Binder swaps at a surface of 6-carboxy-5,6,7,8-tetrahydropterin synthase

A loop tyrosine stands out at this site on 6-carboxy-5,6,7,8-tetrahydropterin synthase from Bacillota, in the company of a leucine, three histidines and several charged side chains. A 63-residue minibinder meets this surface with its second and third helices. Every structure and binding outcome here comes from computation, not measurement.

Target sequence: MVAQNPLRYRALPVSVVKQFTFDAAHRLEAYEGKCAQLHGHTYRLEVEIKGHPDPRGLVIDFNEIKALVERVVLERFDHRYLNDEVPFNTTAENLVVFLYEELAKALRQTPQATDVNLERVRLWETPTSYAEVQREDIIRRETE

Starting binder: QVTEEELEDLFRRLARHDPNPRFLARILRKAFRRDRARKDRGRFKSVHRMFREIERLLEELER

Predicted starting complex, target first:
């Protein structure tokens, strides 16, 4: 039996959430009118990681989330032409699925993240419009 | 090859247009300066593509 560290209050699952922004340009393919033209967005990315607090009382250090997202997403997408960065049409729906998969892969490779999962990724294309992927939907796809 | 002068020329043309072209100019300027400073050869290709796409947009707007 491993004794509990007094720095932790409860060992119940908790979600931690962090948001980021990046500016990028893109063009939508197979679309008519003004949306087919090159345009830019300030995207907002929301990342939710869920797990049990470790003996320090942390699900994951917020600075670790920051480092993960900076390396995996921002270095690739911030101030970039998205059509050069991904091999698919750059809809919010396609981008958010891609970001979920890349972040989940990187999280699994992170030594400090031993009892956590990527629960949800939300990508805002405008201040009022977003697309979102939940872990449950990804797991369902993988078992089909 | 895109020069600094060509880039500034493009920005002056873009400044005449409503927010989207000016926003794109800011994106391109930062990408250009960052990628030159880092000597990132893969990113230079992306910057040149974005420059050409913005030129195409301007031609459409000025037609």
């Amino acid at each position: 039996m491993v004794a509990q560290n007094p720095l932790r209050y409860r060992a119940l699952p908790v979600s931690v959430v962090k948001q980021f922004t990046f500016d990028a340009a893109h063009r939508l393919e197979a679309y008519e009118g003004k949306c087919a033209q090159l345009h830019g967005h300030t995207y907002r990315l929301e990342v939710e990681i869920k797990g049990h607090p470790d003996p320090r009382g942390l699900v994951i250090d917020f600075n670790e989330i920051k480092a993960l997202v900076e390396r995996v997403v921002l270095e690739r997408f911030d101030h970039r032409y998205l059509n050069d960065e991904v091999p698919f049409n750059t809809t919010a729906e396609n981008l958010v699925v891609f970001l979920y998969e890349e972040l989940a892969k990187a999280l699994r490779q992170t030594p400090q993240a031993t009892d956590v999962n990527l629960e949800r990724v939300r990508l805002w294309e405008t201040p009022t419009s977003y697309a979102e992927v939940q872990r449950e939907d990804i797991i369902r796809r993988e078992t089909e | 090859q895109v020069t600094e002068e060509e880039l500034e020329d493009l920005f002056r043309r873009l400044a005449r247009h409503d927010p989207n072209p000016r926003f794109l100019a800011r994106i391109l300027r930062k990408a250009f300066r960052r990628d030159r400073a880092r000597k990132d050869r893969g990113r230079f290709k992306s910057v040149h593509r974005m420059f050409r796409e913005i030129e195409r947009l301007l031609e459409e707007l000025e037609r």

Each variant makes its swaps in the parent, meaning the best binder so far.

What does E53D + I54T do in helix 3? The binder's Glu53 forms a salt bridge with target Arg27 and rests against Leu38 and Tyr81, while Ile54 also touches target Leu38.

Prediction: The variant is predicted to bind better and becomes the parent. Asp53 keeps the salt bridge and adds a hydrogen bond to target Tyr81, while Thr54 only grazes Leu38. The shorter acid may be better placed for the tyrosine, though neither swap is tested alone.

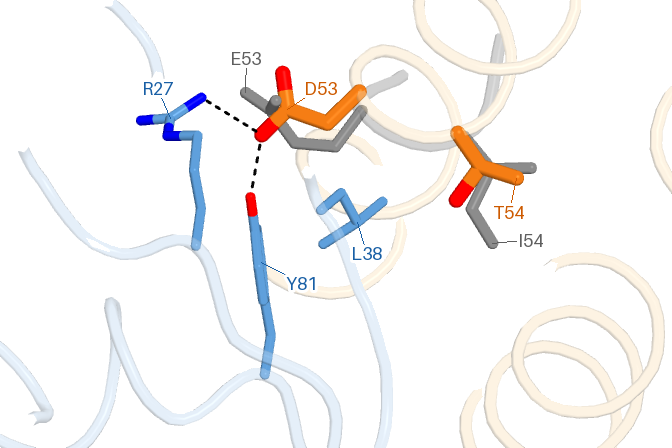
E53D + I54T with target Arg27, Leu38 and Tyr81; old side chains are gray, new ones orange and target residues blue. These views use one predicted model apiece and draw its polar contacts as dashes; only those that persist from model to model count as bonds in the text.

How does F23A + I27E + D53L fare? In helix 2, Phe23 covers target Asp23, Gly40 and His41, and Ile27 meets target Asp23, Ala24 and His79. Binder Asp53 holds target Arg27 and Tyr81.

Prediction: Predicted affinity is far lower, and the parent stays. The binder can no longer be placed reliably. Removing a ring, charging a packing position and deleting a salt bridge could each contribute.

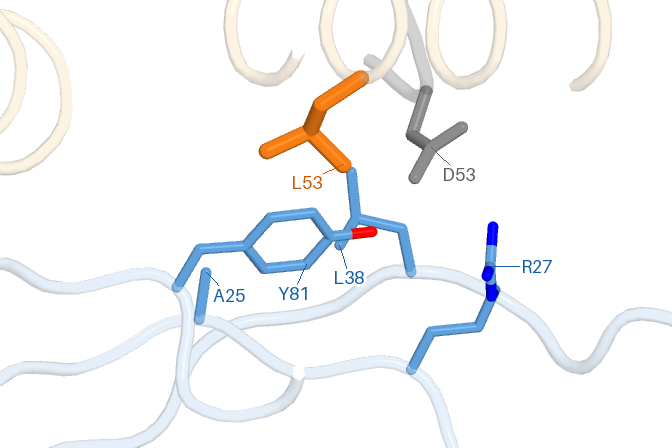
D53L laid onto the parent's pose, with target Ala25, Arg27, Leu38 and Tyr81.

What follows from P21S + F51R? Neither Pro21 in helix 2 nor Phe51 in helix 3 makes lasting contact with the target.

Prediction: The pair is predicted to be beneficial and is carried forward. Neither new residue engages the target. Elsewhere, binder Ala31 meets target Arg80, binder Arg38 pairs with target Glu85, and binder Arg49 hydrogen-bonds to the backbone of target Asn83, while binder Asn20 lets go of target Leu38, His39 and Gly40. Any benefit appears indirect, perhaps through a shift in how the helices sit.

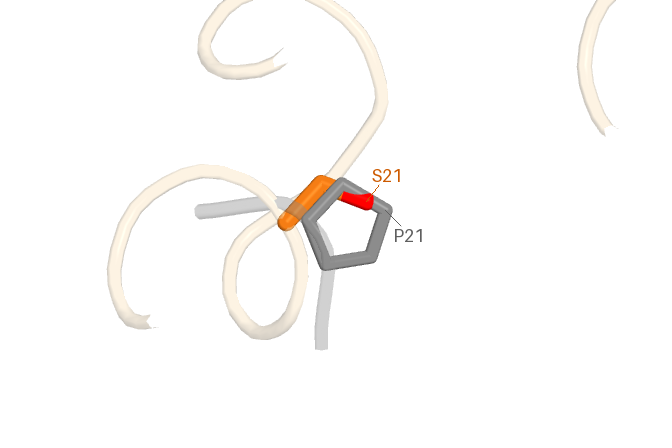
P21S, with no target residue near enough to draw.

How does F23L + R56A compare? Binder Phe23 lies against target Asp23, Gly40 and His41, and Arg56 in helix 3 sits near the like charge of target Arg27.

Prediction: The variant is predicted to bind far worse and is dropped. Leu23 makes no consistent contact, and Ala56 just brushes target Gln37. In this parent, lost packing at position 23 probably outweighs any relief of charge repulsion.

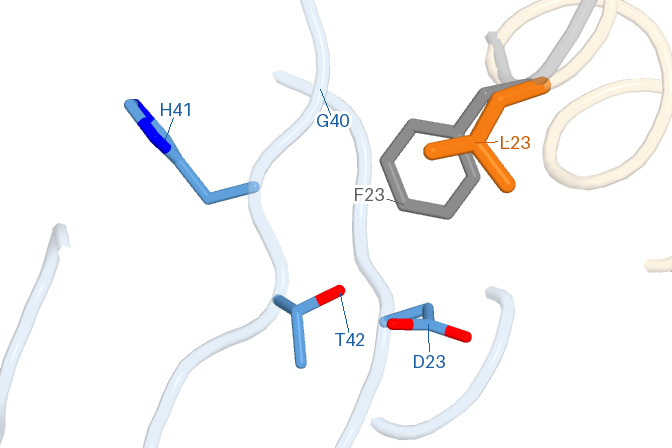
F23L with target Asp23, Gly40, His41 and Thr42.

What is expected of R26Q + M50H? Arg26 in helix 2 skims target Asp23 and His79, and Met50 in helix 3 leans on target Tyr81.

Prediction: The swaps are predicted to impair binding and are not kept. Gln26 grazes target His79, while His50 retains Tyr81 and hydrogen-bonds to target Asp84. That bond may not repay the cost of taking a polar ring out of water, although the glutamine could also be responsible.

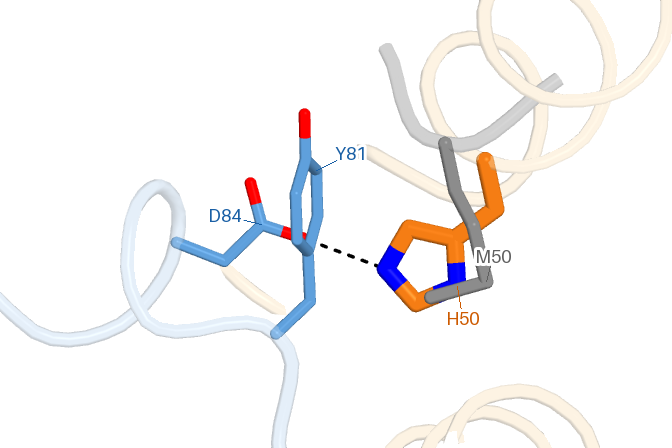
M50H with target Tyr81 and Asp84.

What happens with L24F + R34I + L57K? In helix 2, Leu24 touches target Leu38 and His39, and Arg34 hydrogen-bonds to the backbone of target Asp78 while lying against Arg80. Leu57 in helix 3 touches target Leu38.

Prediction: The set is predicted to be strongly deleterious, so the parent stands. Phe24 extends its contacts to target Gly40, Ile34 keeps Arg80 but loses the hydrogen bond, and Lys57 still meets target Leu38. Crowding by the ring, the missing bond and a charge beside leucine are all plausible causes.

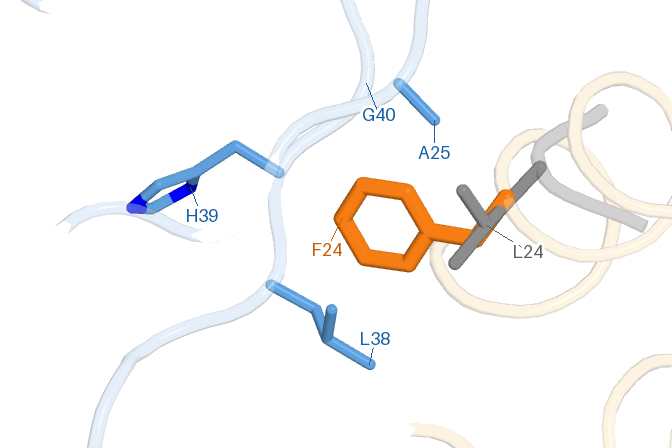
L24F with target Ala25, Leu38, His39 and Gly40.

What about L24F + S46D? Binder Leu24 sits on target Leu38 and His39, and Ser46 in helix 3 touches target Asp84.

Prediction: Predicted affinity is much lower, and the variant is set aside. No dependable binding arrangement emerges. A second loss involving Phe24 suggests that the ring is too bulky, but Asp46 could also repel target Asp84.

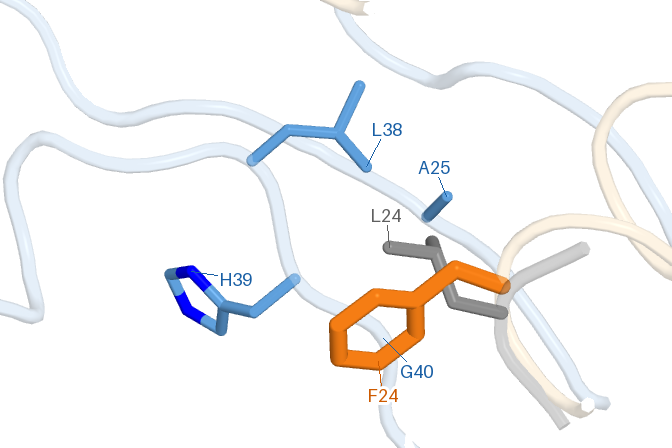
L24F beside target Ala25, Leu38, His39 and Gly40.

How does Q1M + E8R + R56A turn out? The binder's terminal Gln1 and its helix 1 Glu8 have no regular target partner, and Arg56 lies near target Arg27.

Prediction: The combination is predicted to be neutral, and the parent is retained. Met1 and Arg8 stay off the interface, and Ala56 skims target Gln37. Removing the like charge seems to matter little, which points to F23L as the cause of the earlier loss with R56A.

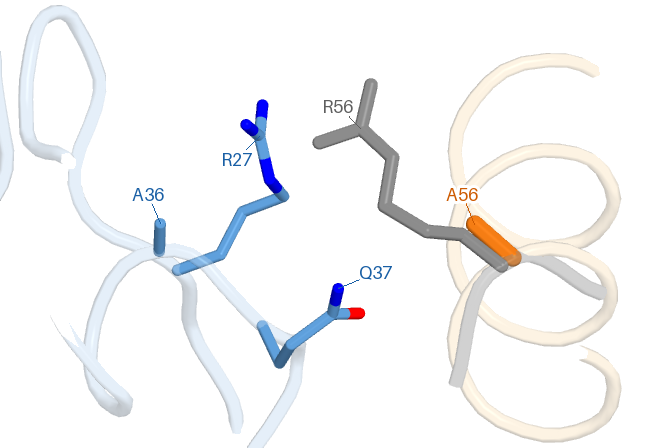
R56A with target Arg27, Ala36 and Gln37.

What does M50L + R56A bring? Binder Met50 contacts target Tyr81, and binder Arg56 neighbours target Arg27.

Prediction: Predicted affinity is about the same, and neither swap is adopted. Leu50 still rests on the tyrosine, and Ala56 hardly reaches target Gln37. Leucine appears to be a fair hydrophobic substitute for methionine.

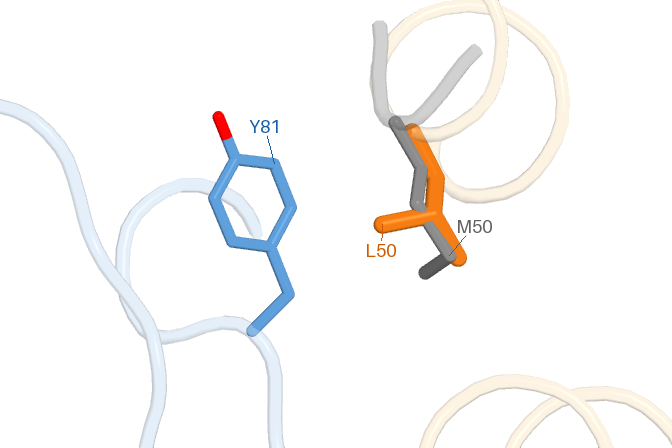
M50L with target Tyr81.

What is the effect of F23R + R49L + D53E? Binder Phe23 covers target Asp23, Gly40 and His41. In helix 3, Arg49 contacts target Tyr81 and Asn83 and forms a salt bridge with Asp84, while Asp53 touches target Arg27 and hydrogen-bonds to Tyr81.

Prediction: The variant is predicted to bind much worse and is discarded. Arg23 trades its packing for a hydrogen bond to target Thr42, and Leu49 keeps only Tyr81. Glu53 pairs with target Arg27 and touches Leu38 but loses the tyrosine bond. Binder Met50 also leaves Tyr81. Together these losses probably outweigh the gains, which include a backbone hydrogen bond from binder Ser46 to target Asp84.

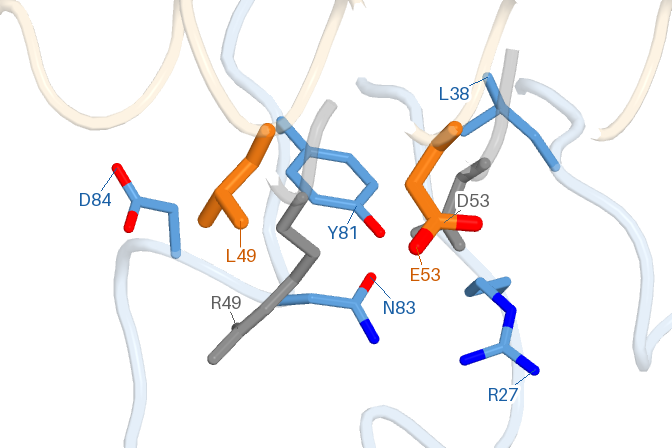
R49L + D53E with target Arg27, Leu38, Tyr81, Asn83 and Asp84.

How does the binder respond to F23Y + L24H? Its Phe23 and Leu24 together cover target Asp23 and the stretch from Leu38 to His41.

Prediction: The pair is predicted to impair binding severely and is left behind. The modelled complex is too uncertain to assign contacts. Both swaps add polar groups, so this patch may prefer purely nonpolar partners.

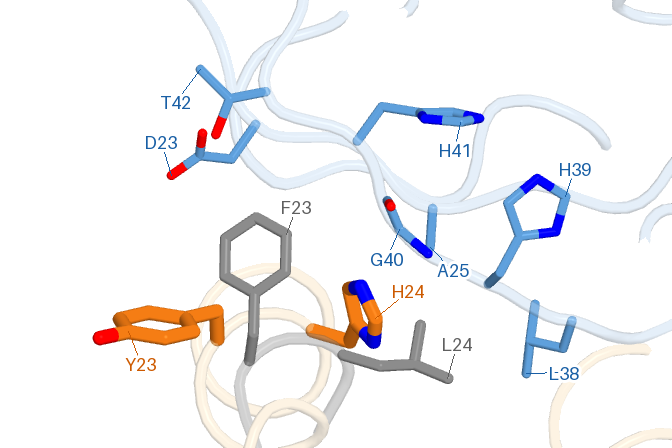
F23Y + L24H laid onto the parent's pose, with target residues including Asp23, Leu38, His39, Gly40 and His41.

Where does I27Q + K30V + R56H lead? In helix 2, Ile27 lies across target Asp23, Ala24, Ala25 and His79, and Lys30 also touches that histidine. Binder Arg56 is close to target Arg27.

Prediction: The swaps are predicted to be highly deleterious, leaving the parent in place. The binder finds no convincing position. Both variants with a polar residue at binder position 27 behave this way, suggesting a need for hydrophobic packing there, though neither isolates the swap.

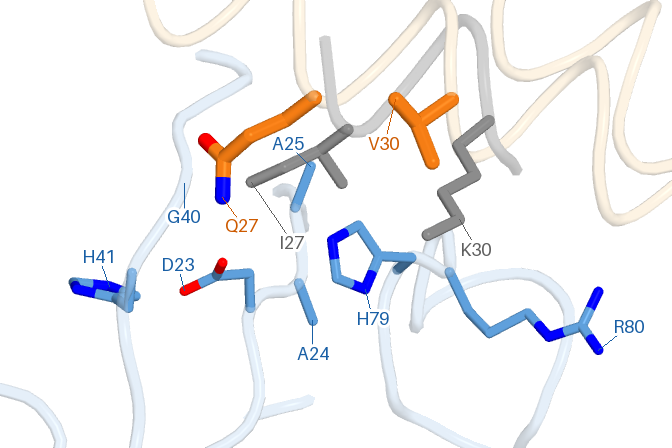
I27Q + K30V with target residues including Asp23, Ala24, Ala25 and His79.

What comes of F23L + A31G? Binder Phe23 meets target Asp23, Gly40 and His41. Ala31, also in helix 2, touches target Arg80 and shares a backbone hydrogen bond with His79.

Prediction: Predicted affinity is far lower, and the parent remains. Leu23 reaches only target His41, and Gly31 scarcely meets His79 and Arg80. Binder Ile27, Arg34 and Arg38 lose their hold on target Ala25, Arg80 and Glu85, respectively. Flexible glycine may loosen the helix, compounding the reduced packing at position 23.

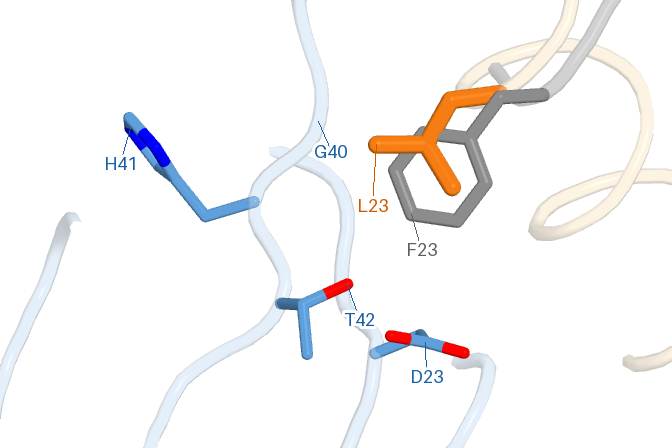
F23L beside target Asp23, Gly40, His41 and Thr42.

How does F23I + L24I fare? Binder Phe23 rests on target Asp23, Gly40 and His41, and binder Leu24 on target Leu38 and His39.

Prediction: The pair is predicted to improve binding and gives the new parent. Ile23 keeps target Gly40 and His41, and Ile24 keeps both partners. Binder Asn20 regains target His39 and the Gly40 backbone, and binder Arg26 hydrogen-bonds to target Thr42, although some packing against target Arg80 disappears. Compact, branched side chains may let this end of helix 2 settle closer.

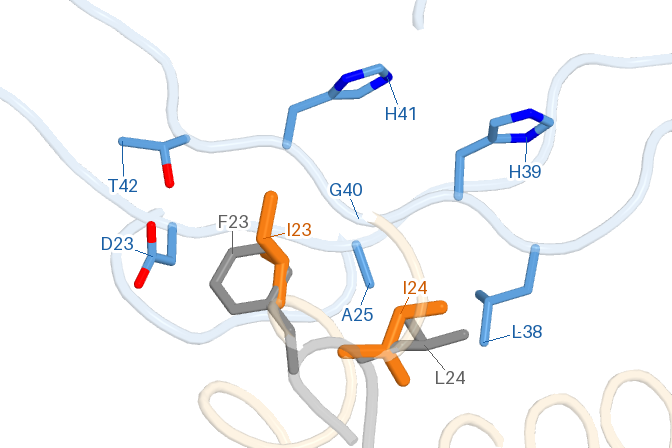
F23I + L24I with target residues including Leu38, His39, Gly40, His41 and Thr42.

What does I23L + F44L + M50L do? Binder Ile23 touches target Gly40 and His41. In helix 3, Phe44 has no stable target contact, and Met50 lies on target Tyr81.

Prediction: Predicted affinity is higher, and all three swaps are kept. Leu23 adds target Asp23, and Leu50 spans target Ala25, Leu38 and Tyr81. Binder Arg34 bonds to the backbone of target His79, binder Asp35 replaces Asp40 in pairing with target Arg80, and binder Arg26 loses its bonds to target Asp23 and Thr42. Leu23 and Leu50 both reach further than in earlier variants, so their value probably depends on surrounding binder residues such as Ile24 or Leu44.

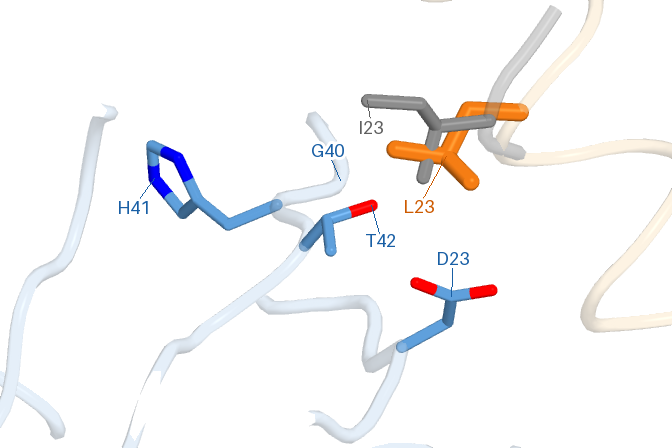
I23L with target Asp23, Gly40, His41 and Thr42.

What follows from L7V + L14A + E59D? Leu7 and Leu14 in helix 1 and Glu59 in helix 3 make no persistent target contact.

Prediction: The variant is predicted to bind better and replaces the parent. The new residues also stay off the interface, so contacts do not explain the gain.

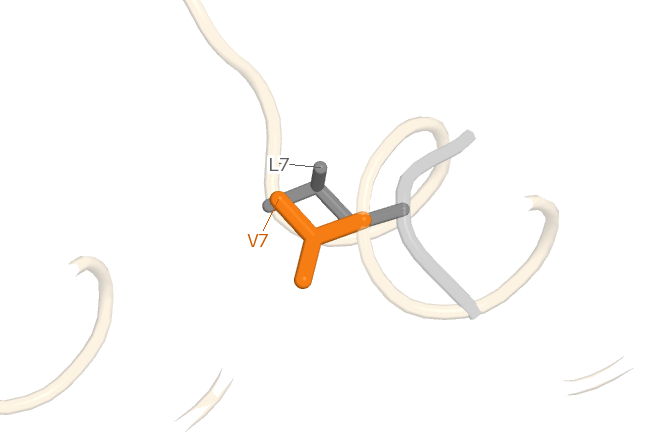
L7V, with no target residue within drawing range.

This last variant is the best overall and is predicted to bind far better than the start, with a confidently modelled interface. It carries L7V + L14A + P21S + F23L + L24I + F44L + M50L + F51R + E53D + I54T + E59D.

Final binder: QVTEEEVEDLFRRAARHDPNSRLIARILRKAFRRDRARKDRGRLKSVHRLRRDTERLLDELER

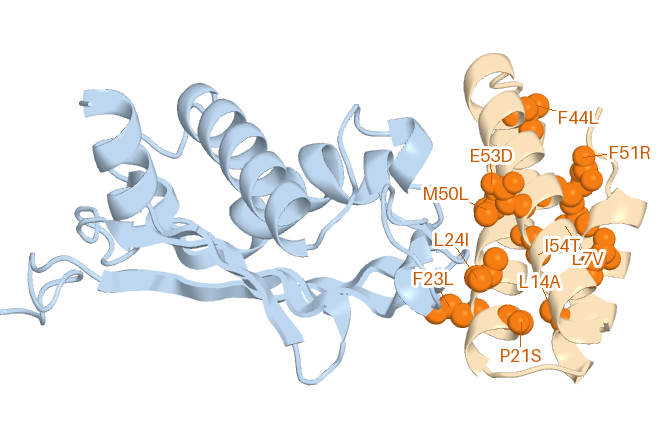
The final complex, with the target pale blue, the binder pale orange and side chains that differ from the start as orange spheres.

The predictions favor an aliphatic face on helix 2. Binder Leu23 covers target Asp23, Gly40 and His41, binder Ile24 meets target Leu38 and His39, and binder Ile27 spans target Asp23 to Ala25 and His79. Position 23 also accepts phenylalanine or isoleucine, and leucine fares well there only in the later background that includes Ile24. On helix 3, the predictions favor surrounding target Tyr81 with leucine or methionine at 50, a short hydrogen-bonding acid at 53, and an arginine at 49 that also pairs with target Asp84.

Around this core, the favored design hydrogen-bonds to the target backbone through its Asn20 and Arg34, while its Asp35, Arg38 and Arg43 form salt bridges with target Arg80, Glu75 and Glu85, respectively. The predictions disfavor variants with tiny or polar residues at 23, rings at 24, polar residues at 27 or glycine at 31, although each of these warnings rests on swaps made in combination.